# A minibinder against a C_GCAxxG_C_C family protein

## The starting complex

The target is a C_GCAxxG_C_C family protein from Bacteroidota, possibly a single domain of it. All structures and binding effects described here are computed predictions, not measurements.

Target sequence: MDKTEQAVALYKKDYHCSQSVFVSFCEEFGIGREQGFKLSKFAGAGFLWYGDFCGAITGALMIYGLKYAPGEKQDEFAEEIFFHVCNEHIRRFEKIHGSIKCRNLLDKDLSKEEELTEIRENDLFNLKCPGFVKDSAEILSQIIKETDERMLKFRSASE

Starting binder: MDEDLTPEEKKDYEMAKRLVQIIKDGDPEAEEELLREYREHLKELKKEGIDEETFPLYRILRLSLR

Backbone model:
Amino acid sequence: MDKTEQAVALYKKDYHCSQSVFVSFCEEFGIGREQGFKLSKFAGAGFLWYGDFCGAITGALMIYGLKYAPGEKQDEFAEEIFFHVCNEHIRRFEKIHGSIKCRNLLDKDLSKEEELTEIRENDLFNLKCPGFVKDSAEILSQIIKETDERMLKFRSASE
Amino acid sequence: MDEDLTPEEKKDYEMAKRLVQIIKDGDPEAEEELLREYREHLKELKKEGIDEETFPLYRILRLSLR
Repeated sequence: MDKTEQAVALYKKDYHCSQSVFVSFCEEFGIGREQGFKLSKFAGAGFLWYGDFCGAITGALMIYGLKYAPGEKQDEFAEEIFFHVCNEHIRRFEKIHGSIKCRNLLDKDLSKEEELTEIRENDLFNLKCPGFVKDSAEILSQIIKETDERMLKFRSASE
Repeated sequence: MDEDLTPEEKKDYEMAKRLVQIIKDGDPEAEEELLREYREHLKELKKEGIDEETFPLYRILRLSLR
């Protein structure tokens, strides 16, 4: 199944944008579906409903952590790769949408009661956010593919 | 320090730095040059009986297996 399609489908089932992206990818990296929903819930609605950093991006950054970040043992090269892929994700998303903040993406600050009411009355979570989820999941797939393909060339050199 | 490393360790460390930069920049010419050098590096390690799995460059490549 297409990971991007899965992420959008989860969002349309009323899961948070962060959960939608993270859960669609997390099992490959040893995080069960149930744990994935729990771990990623905090980032929804622009971080705990603050209208800040888009949860669809945060969900993707958590996946880069599982794949590329060093664990308990220091690894300067893994760390540099991790920060690179995270920043590249943000750059690509911002190039498409003009911002990384939920309140800017919706042109309404959902942390304010009146503006949240307007978001819901105009159905903005359903009209705009599926696109943010879709694009974040697609960028995530693309960056992983690009990065791993470079490594594959070197892994294959021993043959 | 760098002076405490074997020639093979120094070479691998510098190649790892270059690979990370290639991942960041996407420079195909630099990638092909490094790949050529890496193949020769692997041949030398095999001749010396040195296990490449202990070196930084190998650890970078394993990230693709996660």

The binder has 66 residues and three helices; every residue named here with a higher number belongs to the target. Helix 1 lies against target Phe77, Glu80 and Ile81, with binder Lys24 forming a salt bridge to Glu80. Helix 2 covers target Phe154. Helix 3 reaches Tyr68, Ala78 and Met151, and the binder's C-terminal backbone hydrogen-bonds to Lys67.

## Helices 1 and 2 at target Phe77 and Phe154

With K17W, computed binding goes up. Lys17 in helix 1 touches only target Phe77, whereas tryptophan also rests on Glu76 and Glu80. Its broad ring probably buries more surface, although Lys24 stops packing on Glu80. This mutant becomes the best design so far.

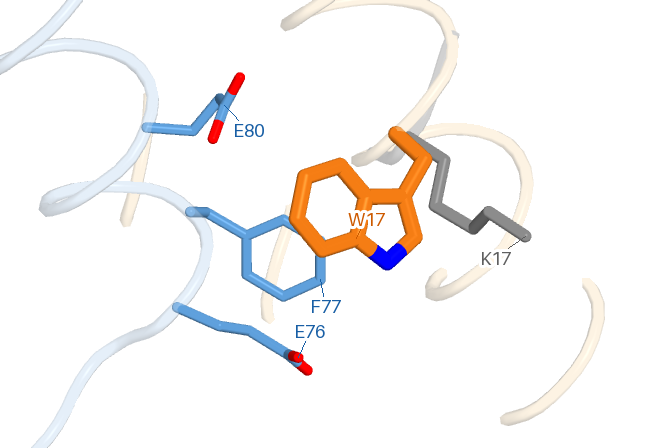
K17W beside target Glu76, Phe77 and Glu80, with the old side chain gray, the new one orange and target residues blue. In every panel, a dashed line is a polar contact in that particular model; the discussion ignores those that don't recur across predictions.

W17R, L34V and Y38W together are strongly disfavored by the calculation. Arg17 forms salt bridges with target Glu76 and Glu80, while Val34 and Trp38 in helix 2 still contact Phe154, with Trp38 adding a hydrogen bond to its backbone. Binder Glu31 loses its packing on Lys153. These contacts do not explain so large a decline, and the mutations are dropped.

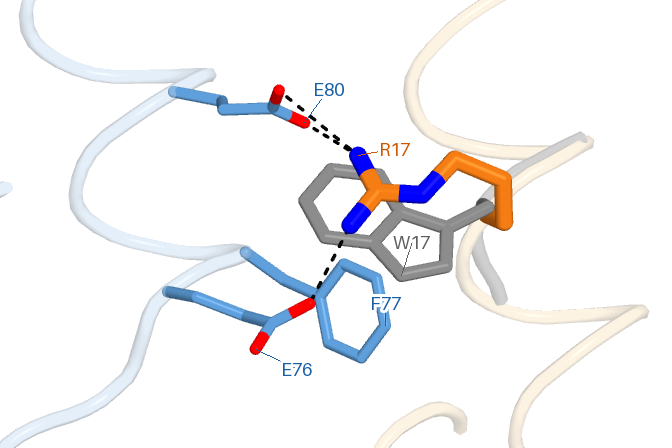
W17R with target Glu76, Phe77 and Glu80.

L34I alone is expected to hurt greatly and is set aside. Leu34 sits against target Phe154, but with isoleucine the calculation finds no reliable placement for the binder. Isoleucine, like the preceding valine, branches next to the backbone, which may suit this helical position poorly.

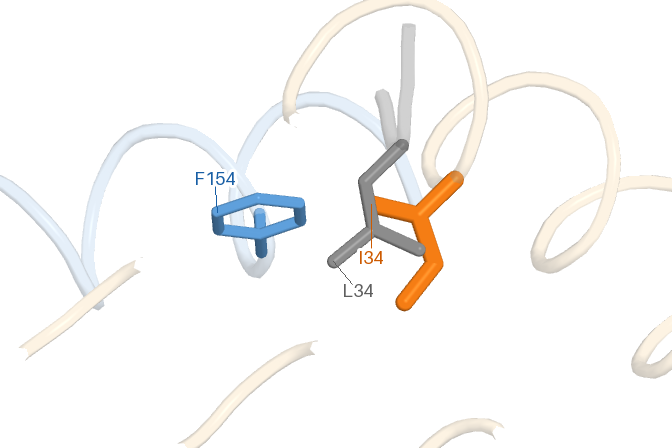
L34I with target Phe154.

## Helix 3 near target Lys67 and Tyr68

L63R makes the modelled interface deteriorate sharply. Arginine reaches target Asp75 and the Ala69 backbone, but gives up leucine's packing on Tyr68 and Met151 and its backbone hydrogen bond to Lys67. Binder Arg66 also loses some of its hold on Lys67. In this arrangement, the salt bridge seems a poor exchange for nonpolar contact, and Leu63 stays.

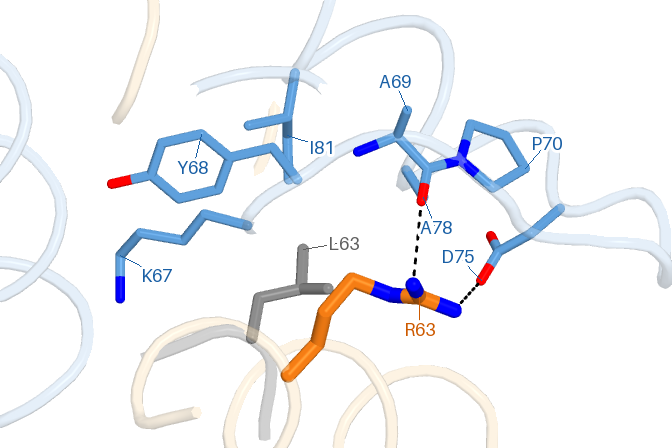
L63R among target Lys67, Tyr68, Ala69, Asp75 and Ala78.

The combination of I23T, K24R and L63F is predicted to diminish binding greatly. Thr23 loses isoleucine's contacts with target Ile81 and Met151, Arg24 lacks the salt bridge to Glu80, and Phe63 trades Met151 for Ile81. Reduced coverage of Met151 may contribute, though no single mutation can be blamed. None is kept.

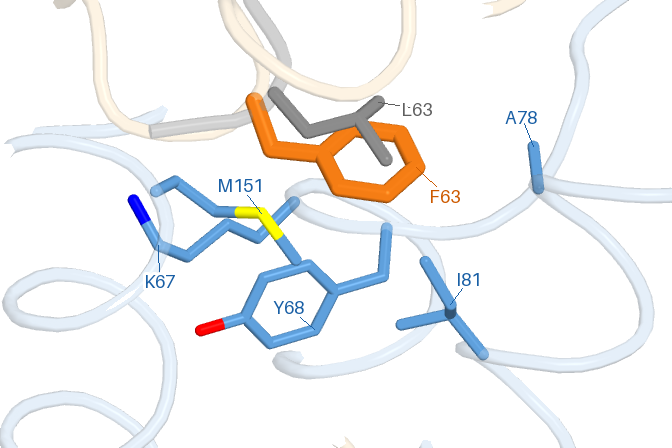
L63F among target Lys67, Tyr68, Ala78, Ile81 and Met151.

Computed binding falls steeply with S64M. Ser64 contacts target Asp148 and Met151, while methionine retains only Met151. Binder Leu63 and Arg66 lose backbone hydrogen bonds to Lys67, suggesting that the longer side chain disturbs the helix end in this setting. The best design so far is unchanged.

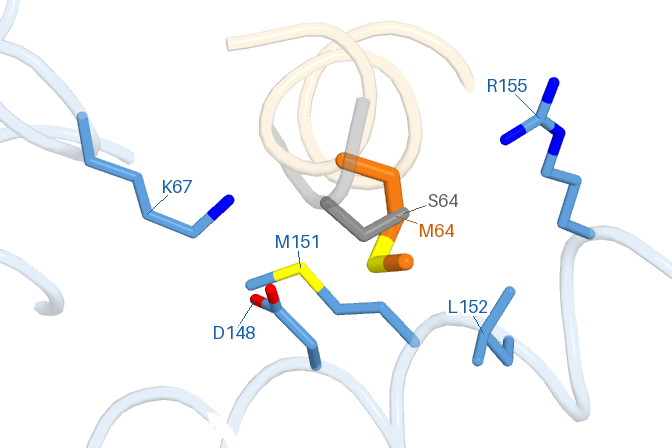
S64M near target Lys67, Asp148, Met151 and Arg155.

A mutant with K24E, L61M, L63M and R66K is disfavored by the calculation and discarded. Glu24 replaces the salt bridge to target Glu80 with a likely repulsion. Met63 adds contact with Ile81, but Met61 loses Met151, and Lys66 only grazes Lys67, to which arginine was hydrogen-bonded.

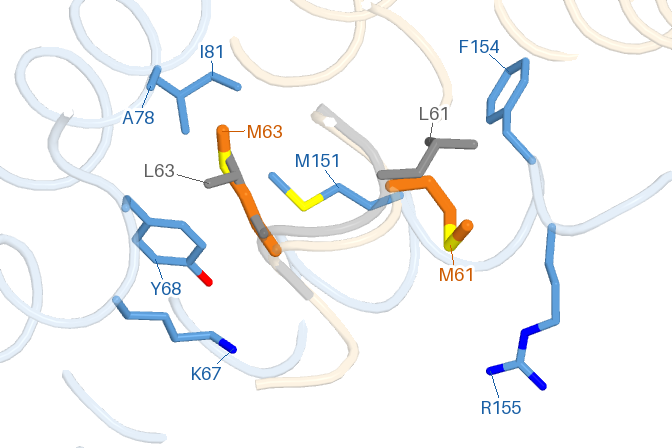
L63M and L61M with target Tyr68, Ile81, Met151, Phe154 and Arg155.

## Around target Arg150, Met151 and Lys153

L35W is expected to hurt. Tryptophan keeps leucine's contacts with target Lys153 and Phe154 and extends to Ala157, but binder Glu31 loses its salt bridge to Lys153. The added bulk may disrupt that neighboring pair, and Leu35 is retained.

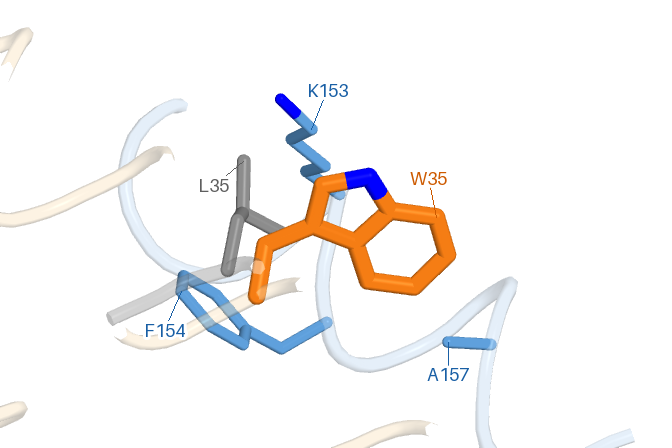
L35W with target Lys153, Phe154 and Ala157.

When P28D, I60F and S64M are combined, the modelled interface improves. Asp28 in helix 2 forms a salt bridge with target Arg150, where proline had no lasting contact. Ile60 touched only Phe77, but phenylalanine also reaches Ala78, Ile81 and Met151. Met64 now lies on Tyr68, Ala78, Ile81 and Met151 and hydrogen-bonds through its backbone to Lys67, while Leu63 shifts toward Asp75.

Helix 3 thus appears to have reseated, with Met64 taking over Leu63's role. Since S64M alone was strongly disfavored, its value evidently depends on one or both accompanying mutations. All three are carried forward in the new best design so far.

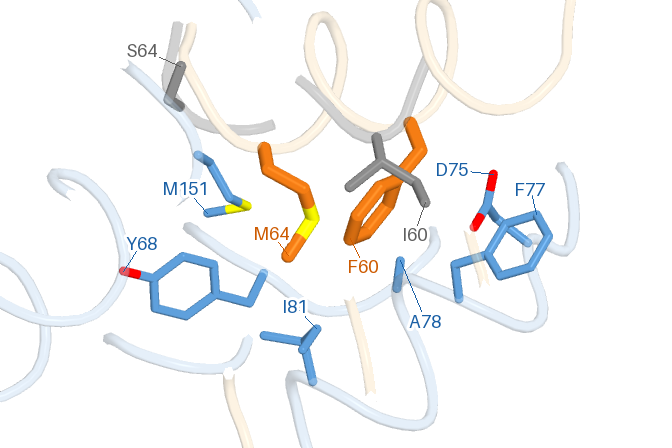
S64M and I60F with target Tyr68, Phe77, Ala78, Ile81 and Met151, with the old binder overlaid on the new pose.

K24S, D27E and E52V lower computed binding and are not adopted. Ser24 still touches target His84 but cannot form the salt bridge to Glu80. In the binder's loops, Glu27 skims Arg150 as aspartate did, and Val52 loses a faint contact with Ser158. The missing charge pair is a plausible cause, as is Met64's loss of contact with Lys67 and Ile81.

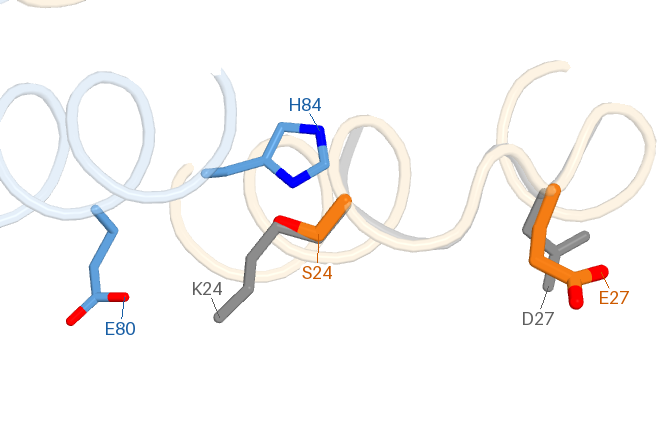
K24S and D27E with target Glu80 and His84.

M64P is predicted to diminish binding, so methionine remains. Proline makes no stable target contact, abandoning both the nonpolar patch around Tyr68 and the hydrogen bond to Lys67. It is short and tends to disrupt helices, and either property could matter here.

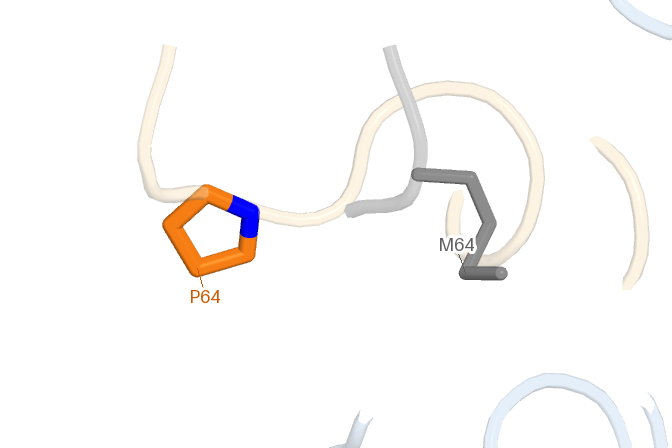
M64P, with the old binder overlaid on the new pose and no target residue close enough to draw.

The modelled interface deteriorates with E31A, E52K and L65A, which are also left behind. Ala31 loses the salt bridges to target Arg150 and Lys153. Ala65 keeps only Arg155, whereas leucine also covered Asp148, Met151 and Leu152. A hydrogen bond from Lys52 to the Ser158 backbone and a salt bridge from binder Glu32 to Lys153 apparently fail to compensate.

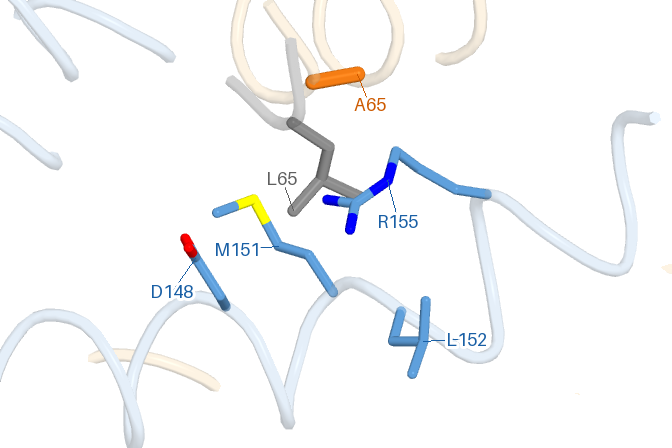
L65A with target Asp148, Met151, Leu152 and Arg155.

## The binder's periphery and helix contacts

E8H leaves computed binding essentially unchanged. Neither glutamate nor histidine at this early position in helix 1 contacts the target consistently, which fits the neutral result. Glu8 is kept.

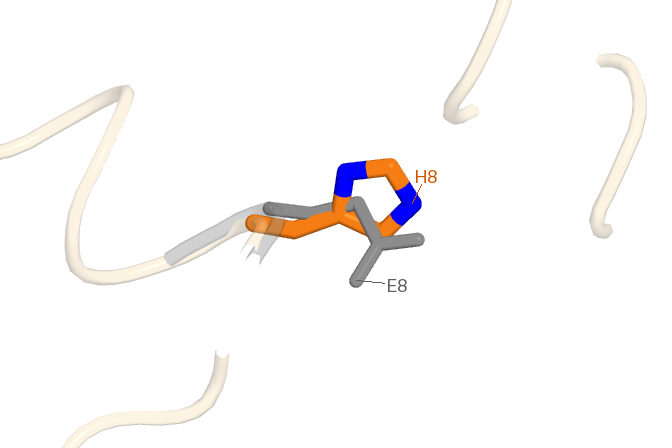
E8H, with no target residue close enough to draw.

Together, E31F, L34P, Y38W and L61F are expected to hurt severely, and none is retained. All four original residues contact target Phe154, and the mutant has no dependable modelled position. Proline within helix 2, the lost Glu31 salt bridges and crowding by larger rings are all possible causes.

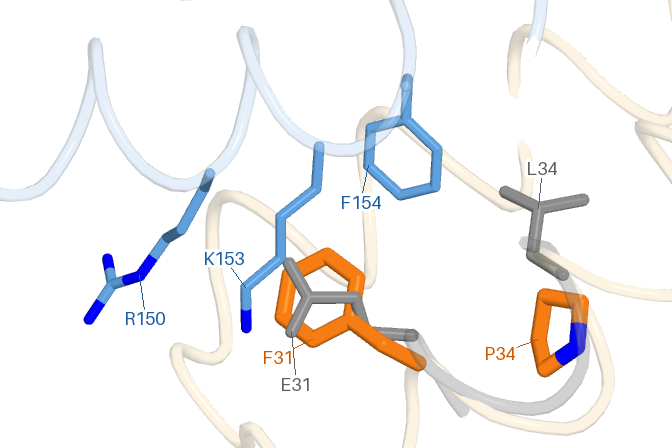
E31F and L34P with target Arg150, Lys153 and Phe154.

Computed binding goes down with G26Q, M64L and L65W. Gln26 gains hydrogen bonds to target Arg150, which the loop glycine hardly touched. However, Leu64 loses Lys67, Ala78 and Ile81, and Trp65 contacts only Arg155. The poorer fit of helix 3 probably outweighs the loop's gain, and the mutant is not taken further.

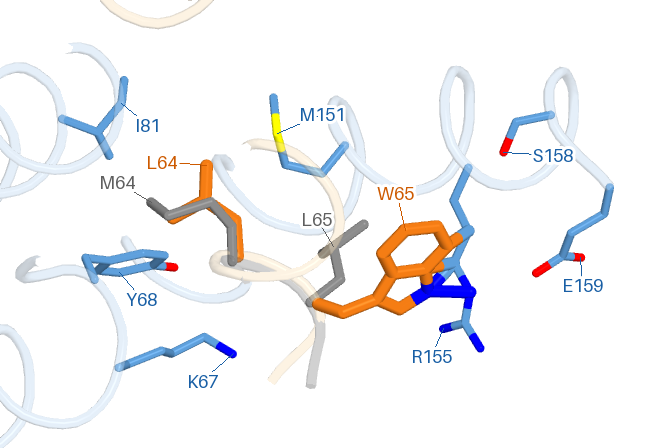
M64L and L65W with target Lys67, Tyr68, Ile81, Met151 and Arg155.

The set W17K, E52P, L57M and L63R is favored by the calculation and carried forward. Lys17 returns to touching only target Phe77, Pro52 has no persistent contact, and Met57 newly brushes Phe154. Arg63 turns leucine's contact with Asp75 into a salt bridge, and binder Leu61 regains Arg155. With Met64 covering the nonpolar patch, position 63 seems free to carry a charge, unlike in the earlier L63R mutant. The individual contributions remain unresolved.

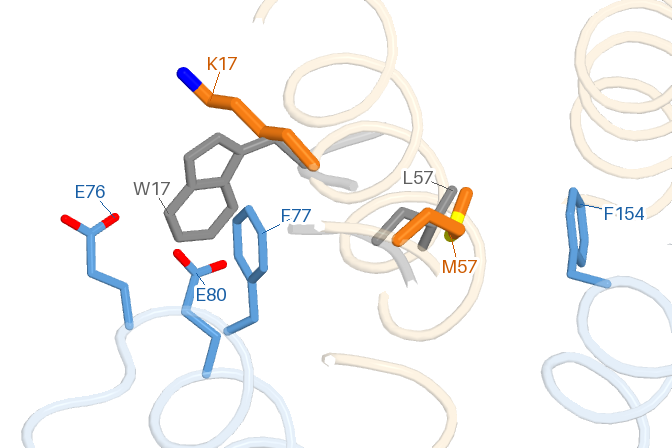
W17K and L57M with target Glu76, Phe77, Glu80 and Phe154.

## The final complex

This last mutant is the best design overall, with a confidently modelled interface and much better predicted binding than the start. It carries P28D, E52P, L57M, I60F, L63R and S64M.

Final binder: MDEDLTPEEKKDYEMAKRLVQIIKDGDDEAEEELLREYREHLKELKKEGIDPETFPMYRFLRRMLR

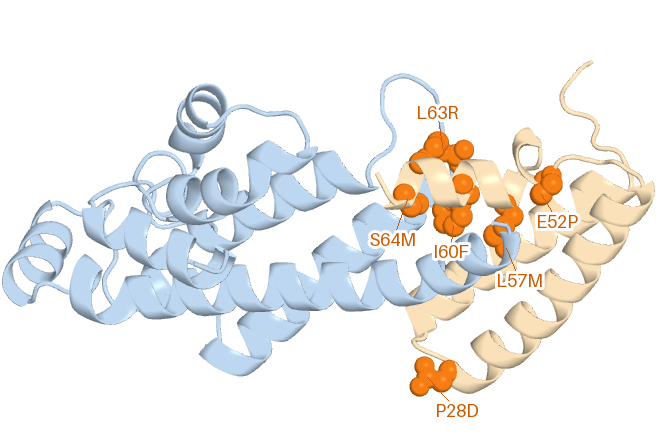
The final complex, with the target pale blue, the binder pale orange and side chains that differ from the start as orange spheres.

## What the target wants from a binder

The predictions favor nonpolar coverage of two adjoining regions. Binder Val20, Ile23, Phe60 and Met64 cover the surface formed by target Tyr68, Phe77, Ala78, Ile81 and Met151. Binder Leu19, Leu34, Leu35, Tyr38 and Leu61 surround Phe154, with Leu65 reaching Met151 and Leu152. Tryptophan at binder position 17 is favored on its own, but the best design does without it.

Around the edge, the favored designs pair opposite charges: binder Lys24 with target Glu80, Asp28 with Arg150, Glu31 with Arg150 and Lys153, and Arg63 with Asp75. Met64 is favored only alongside Phe60 and Asp28, and Arg63 only in a design that already has all three.

The calculations argue against isoleucine at binder position 34, tryptophan at 35 and proline at 64. Less directly, they disfavor removing the charge pairs at 24 and 31 or replacing Leu65. Added polar contacts are not predicted to suffice when the nonpolar surface is left less covered.